# A minibinder for the strand and acidic helices of TsaE

A phenylalanine sits in a loop of TsaE, the tRNA threonylcarbamoyladenosine biosynthesis protein from an Acidimicrobiaceae bacterium, just ahead of a strand with backbone available for pairing. Beside it lies a helical surface mixing hydrophobic and acidic side chains. All structures and outcomes here were predicted computationally, and none was tested experimentally.

Target: MKKFELRSGSIEQTQAIGEKLALAVIPGDVIDLRGPLGAGKTAFTQGFARGLGVKGSVTSPTFLMVKSYSGRLDLLHCDLYRTSSSVEVEMLGIDEELDAGAVAVVEWGERAEGELDAVVVVDFSVPKQDPGSRVLEFTLRNGSQDRFESMWSHLEVQ

Starting binder, 83 residues: PVTAAQVLDYARRYGEVIIRATRDQAARLVRASFKEQRRRAREEGDYRPLGLRVELVSPDEPIPPDAIVAPGGNPNIYLYVTQ

Structure prediction before any mutation:
């Protein structure tokens, strides 16, 4: 597995990181966002949606578990924090939407391990010595080295 | 029976919906609802998001008083709105 880190000093920088990753995704990709509440997962997803050309506001689907948006690719924004079982994940029909060419951004995606195979996991953390910043650690979980290099090349451009 | 068009119409009106249904009914309705959303975006320019939650029902569970029950009596499918 390959890993790399980016640091973000603002909501806008976190959004920009998400936006750049969105340029490298292809139909069926799943992005798993992990980390504590308030670490930037929703800001990342807002930028990601913008990179897909999604119109309108993107907000956390927390209670709803899933929100679907239309863009260059259809986007499923999922929050599995409240998920009690893998059966509930299955009932959301995420796998069928991925087969139809959507991409998914999944907060708390470890709850769907075995149901959804993420191409990349993004672990968010807040450095103790710099609480205004965020560290995003990208891990390639399911994909080729060429996919990883493509994603990295889009992210390092700024 | 609750249709994908009804799911989207309620979601537009109330912001979000909960589909409470048996396993097979939920799977079919969720799938149909995402298809209808794609159709509306492509053909009608309706890009508004669709927010869903699925809850599997037991036949013995009471229906919440603010639920929108599917036509046809006591179905295992109904819509429940959140704020």

That phenylalanine is target F63. The binder's second strand initially paired with target L64, V66 and S68, while its second helix lay against target M91, L92, E96 and E97. Mutations always refer to the binder, and each mutant was compared with the current lead, at first the starting design.

## The paired strand and neighboring helix

L50V/I77Y changed a leucine whose backbone bonded to target S68 and an isoleucine without steady target contact. The calculation disfavored it. No reliable complex emerged, leaving the responsible mutation unclear.

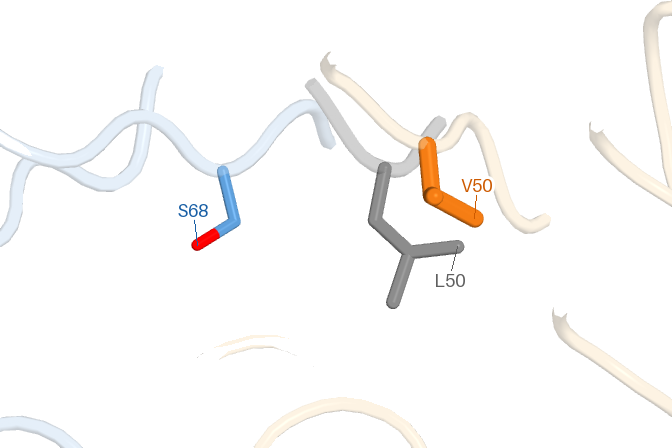
L50V near target S68, with the old side chain gray, the new orange and target residues blue. Here and below, any dashes link polar atoms that lie close in one sampled model; the discussion ignores those that don't recur across predictions.

In K35R/L52I, the lysine had no lasting contact and the leucine paired with target V66. The predicted effect was positive, making this the current lead. R35 formed a salt bridge with target E96, I52 kept the pairing, and binder R31 reached target D95. Arginine's reach and isoleucine's preference for strands could each have contributed.

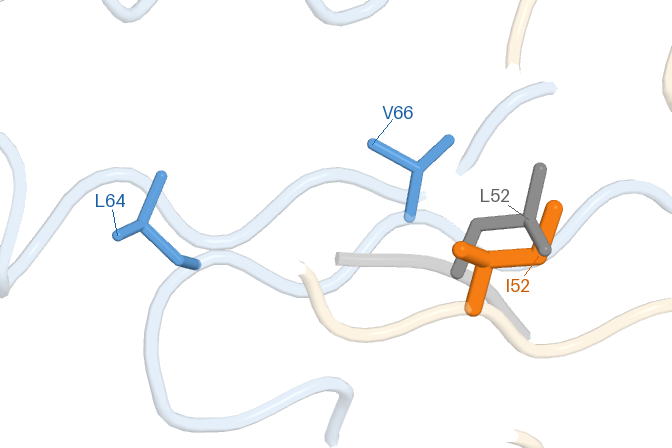
L52I with target L64 and V66.

R23K/V30I altered an arginine touching target V87 and E90, and a valine resting on target L92. This mutant was more likely to bind, by the model, and was carried forward. K23 moved onto target M91, I30 grazed M91 and L92, and binder I52 gained backbone bonding to target M65. Better strand pairing may have outweighed the lost E90 salt bridge.

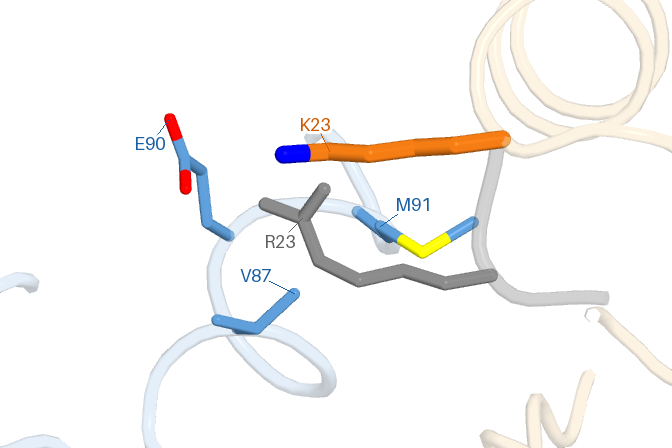
R23K with target V87, E90 and M91.

## Hydrophobic contacts across the site

F34E/I77A replaced a ring lying against target S68 and E97, and an isoleucine now touching target M91. It was expected to hurt greatly. The binding mode became uncertain, plausibly because both mutations removed packing and one brought negative charge toward E97.

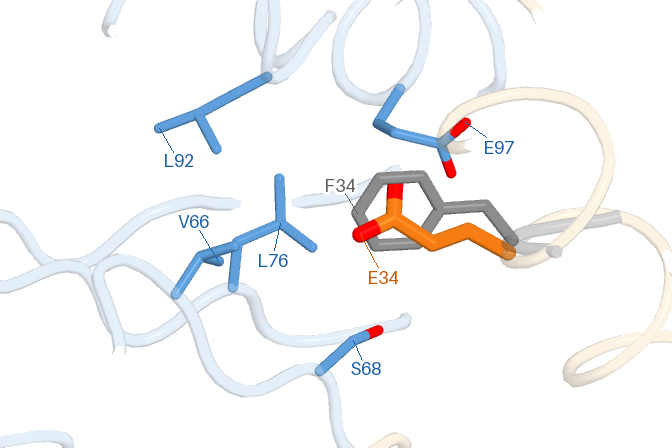
F34E overlaid on the lead's pose, near target S68, L92 and E97.

R42Y/T82L changed an arginine without a steady partner and a threonine against target L64. The calculation strongly disfavored the pair. With no dependable structure, the cause remained unresolved.

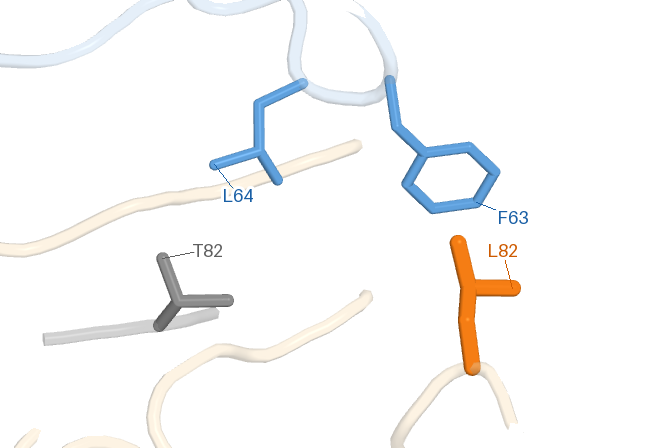
T82L overlaid on the lead's pose, near target F63 and L64.

R53F/I77Y put rings in place of the arginine spanning target F63, L64 and M65 and the isoleucine on target M91. The predicted effect was strongly negative, and docking was uncertain. Removing the like charge near target R82 was evidently not enough; rigid rings may have fitted poorly.

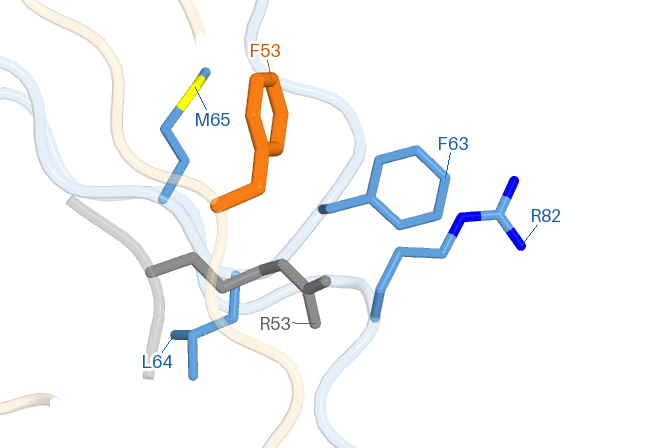
R53F with target F63, L64, M65 and R82.

K23A/F34R/I63D/V69T changed the lysine on target M91, the ring on target S68 and E97, and two loop residues without steady contacts. By the model, binding became far less likely. No convincing pose remained, and lost packing was one possible cause.

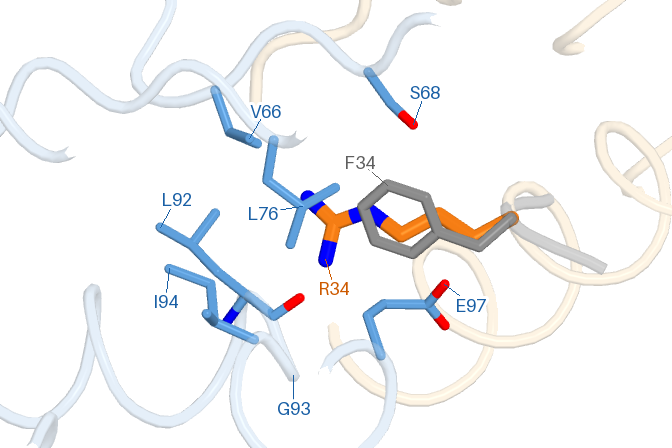
F34R overlaid on the lead's pose, near target V66, S68 and E97.

## Around target S68 and the binder loop

Q37H alone replaced a glutamine that hydrogen-bonded to both the backbone and side chain of target S68. It was expected to hurt badly. Histidine still touched S68 but made neither bond, suggesting that glutamine's flexible amide supplied a geometry the ring could not.

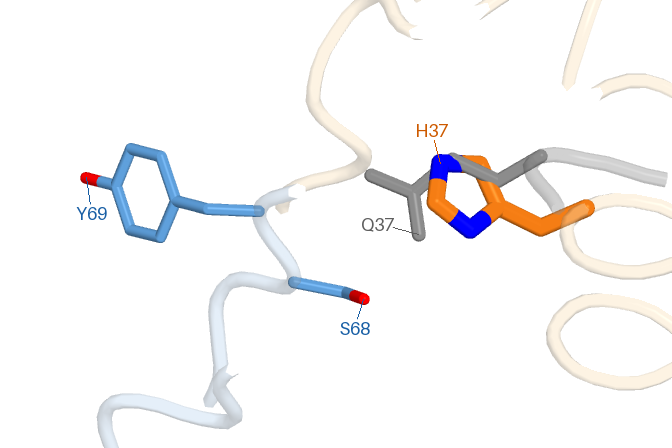
Q37H with target S68 and Y69.

E16L/F34M/R42A/Y80F altered two residues at target F63 (E16, only lightly, and Y80), the ring on target S68 and E97, and the unpartnered R42. The calculation strongly disfavored it and gave no trustworthy complex. Methionine may have replaced the flat ring poorly, though nothing isolated that change.

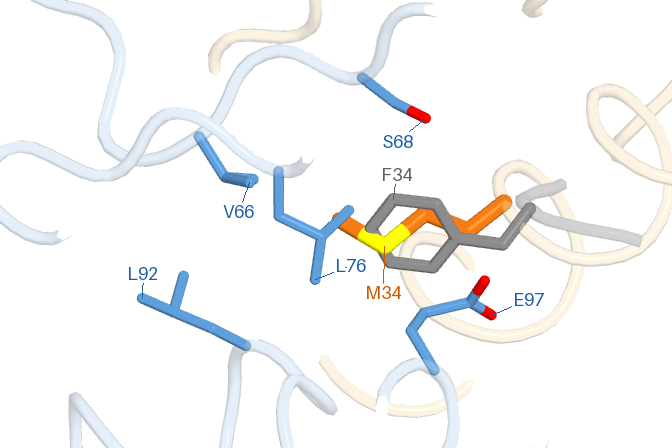
F34M with target V66, S68, L76 and E97.

R48S shortened a loop residue with no steady target contact. The predicted effect was positive, and it became the current lead. Serine made no lasting contact either, though binder K23 gained packing on target V87. The contacts did not clearly explain the benefit.

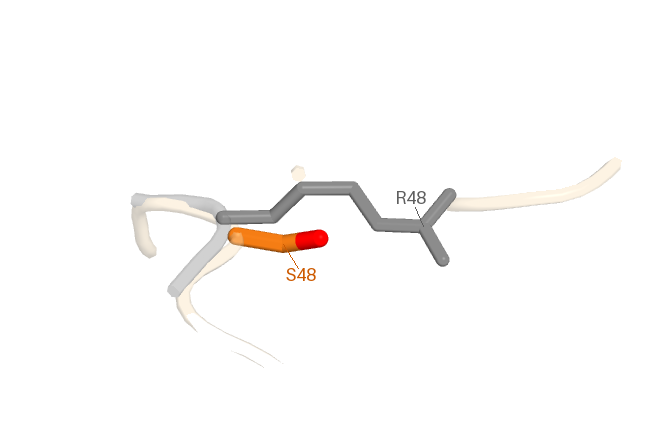
R48S, with no target residue close enough to draw.

Y10R/F34R changed a first-helix tyrosine without steady contact and the ring against target S68 and E97. This mutant was much less likely to bind, by the model. Its placement was uncertain, so any attraction between arginine and E97 apparently could not offset losing the two rings.

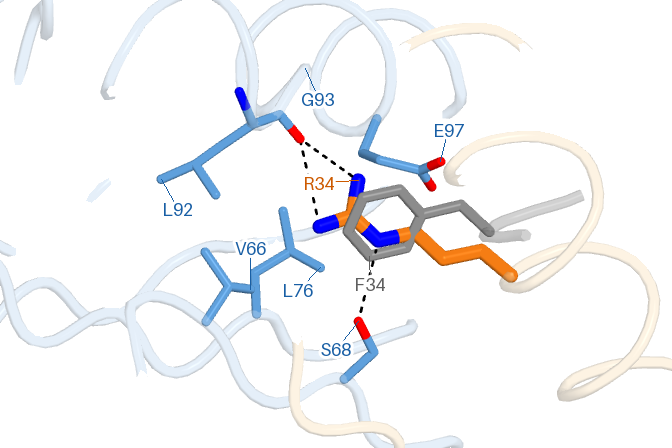
F34R with target V66, S68, L92 and E97.

## The strand and its flanking charges

Y47D/I52L replaced a tyrosine on target K55 and S70, and the isoleucine that paired with target M65 and V66 and touched L92. A large negative effect was predicted. D47 only brushed S70, while L52 kept the V66 bond but lost M65 and L92. Leucine may have held the strand less well.

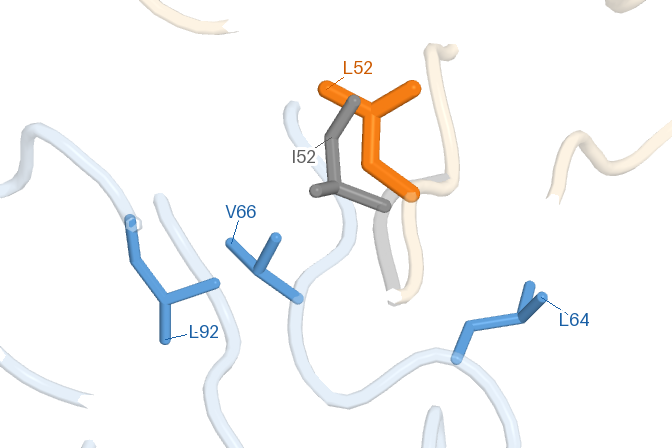
I52L with target L64, V66 and L92.

R38K/P49N/L50Y/E55M changed residues that respectively bridged to target E97, rested on Y69, paired with S68 and grazed E88. The calculation heavily disfavored it. K38 formed salt bridges with both target D74 and E97, but Y50 lost the S68 backbone bond. Strand pairing perhaps mattered more than the extra bridge.

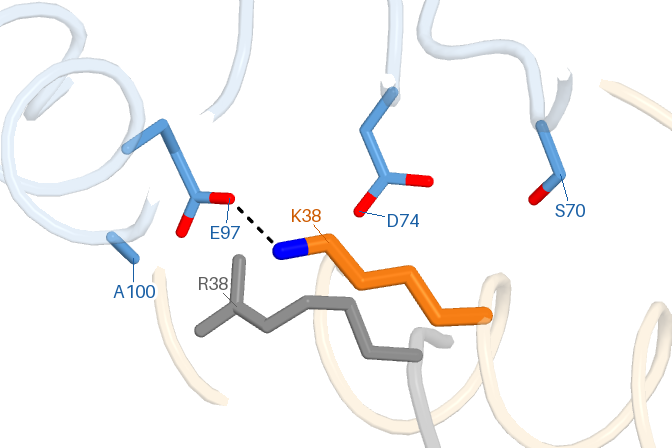
R38K with target S70, D74, E97 and A100.

R31K/Q37L altered the salt bridge partner of target E96 and the glutamine bonded to target S68. It was expected to hurt considerably. K31 lay against target G93 without the bridge, and L37 scarcely reached S68. Losing both polar anchors was the likely cause.

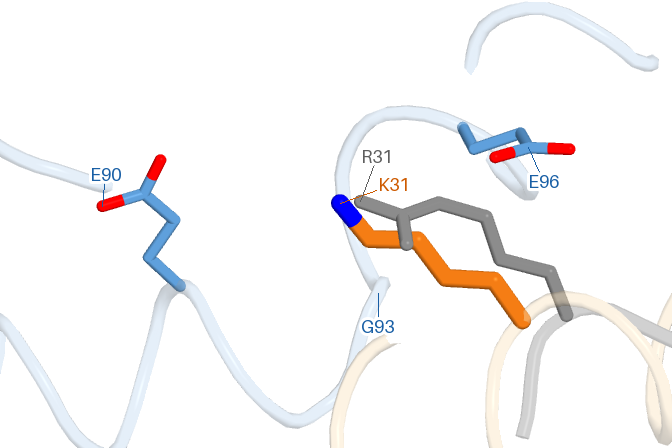
R31K with target E90, G93 and E96.

Y47D/E55N/L56E/A70L changed the tyrosine on target K55 and S70, two strand residues grazing target E88 (L56 also S85), and an alanine without steady contact. The calculation favored this mutant, which became the current lead. E56 hydrogen-bonded to target S85, packed against V87 and made a backbone hydrogen bond to E88, despite their like charges. The other three made little or no contact, so E56 was the likeliest contributor, though it was not tested alone. Y47D was tolerated here, casting more suspicion on I52L in the earlier pair.

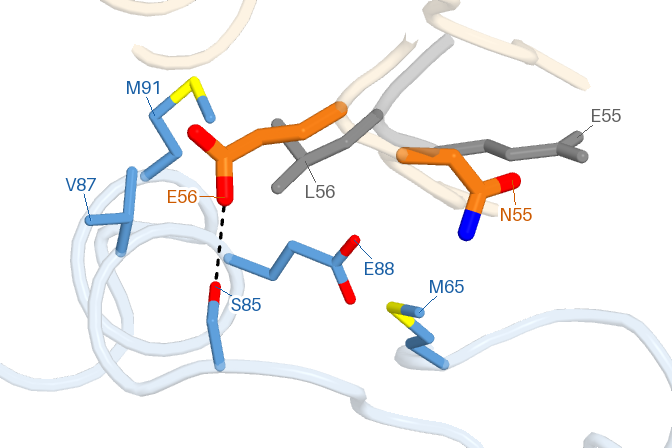
L56E and E55N with target S85, V87 and E88.

## The helix face and strand core

K23G/F34W/Q37E/A41Y changed residues touching target V87, S68 with E97, S68, and (faintly) S70, respectively. The model made binding far less likely and settled on no firm pose. Glycine could have weakened the helix, larger rings could have crowded it, and glutamate lacked glutamine's hydrogen-bond donor.

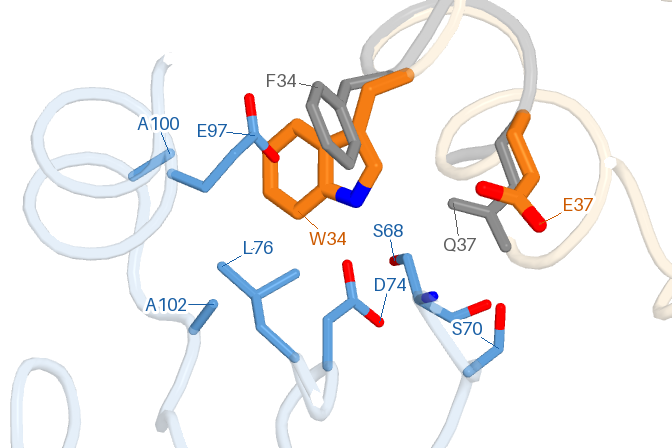
F34W and Q37E overlaid on the lead's pose, near target S68, L76 and E97.

K23M/P49F/I52L/Y80F altered contacts with target V87, Y69, the M65 and V66 backbone, and F63, in that order. The predicted effect was sharply negative. No credible complex formed, consistent with a preference for I52 but not proving it.

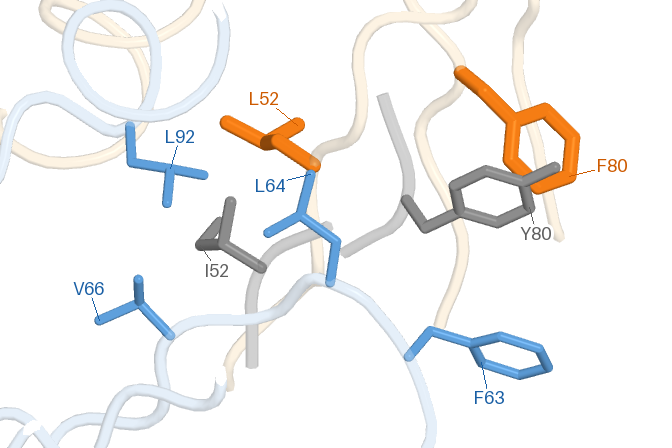
I52L and Y80F with target F63, L64, V66 and L92.

L50E alone replaced the leucine paired with target S68. It was expected to hurt severely, and the pose became unreliable. Since the recurring contact was through backbone, leucine probably supported the strand's local packing, which a charged side chain could upset.

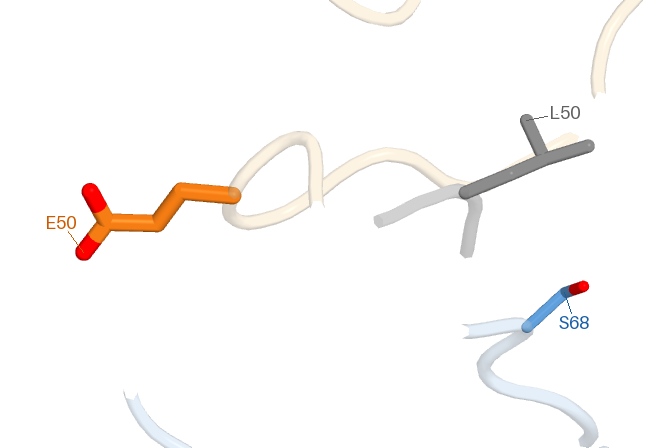
L50E overlaid on the lead's pose, near target S68.

## What the target asks of a binder

The best design carried R23K/V30I/K35R/Y47D/R48S/L52I/E55N/L56E/A70L. It was far more likely to bind than the start, by the model, and had a confidently predicted interface.

Final binder: PVTAAQVLDYARRYGEVIIRATKDQAARLIRASFREQRRRAREEGDDSPLGIRVNEVSPDEPIPPDAIVLPGGNPNIYLYVTQ

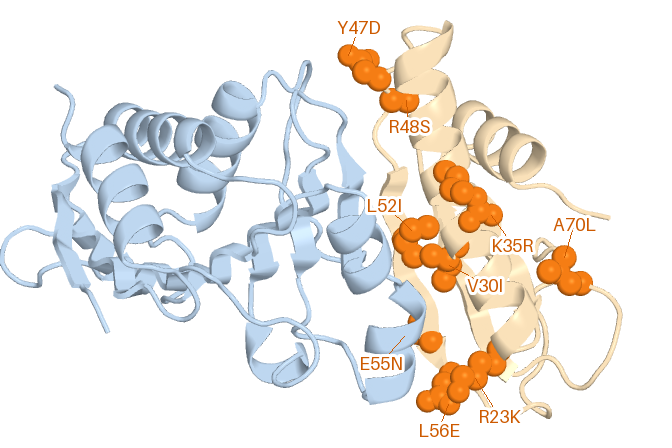
The final complex, with the target pale blue, the binder pale orange and side chains differing from the start as orange spheres.

The predictions favor a binder strand paired with target M65, V66 and S68, using leucine at binder 50 and isoleucine at 52. In the best design, binder V54 and I77 covered target M91, while R53, Y80 and T82 covered target F63 and L64. Glutamate at binder 56 appeared to suit the polar spot at target S85.

On the binder helix, the predictions favor glutamine at 37 for target S68, phenylalanine at 34, and arginines at 31 and 38 facing target E96 and E97. They argue most directly against histidine at 37 and glutamate at 50. Every mutant replacing F34 or I77 was also disfavored, though always alongside other mutations, and an added salt bridge did not rescue a mutant that lost strand pairing.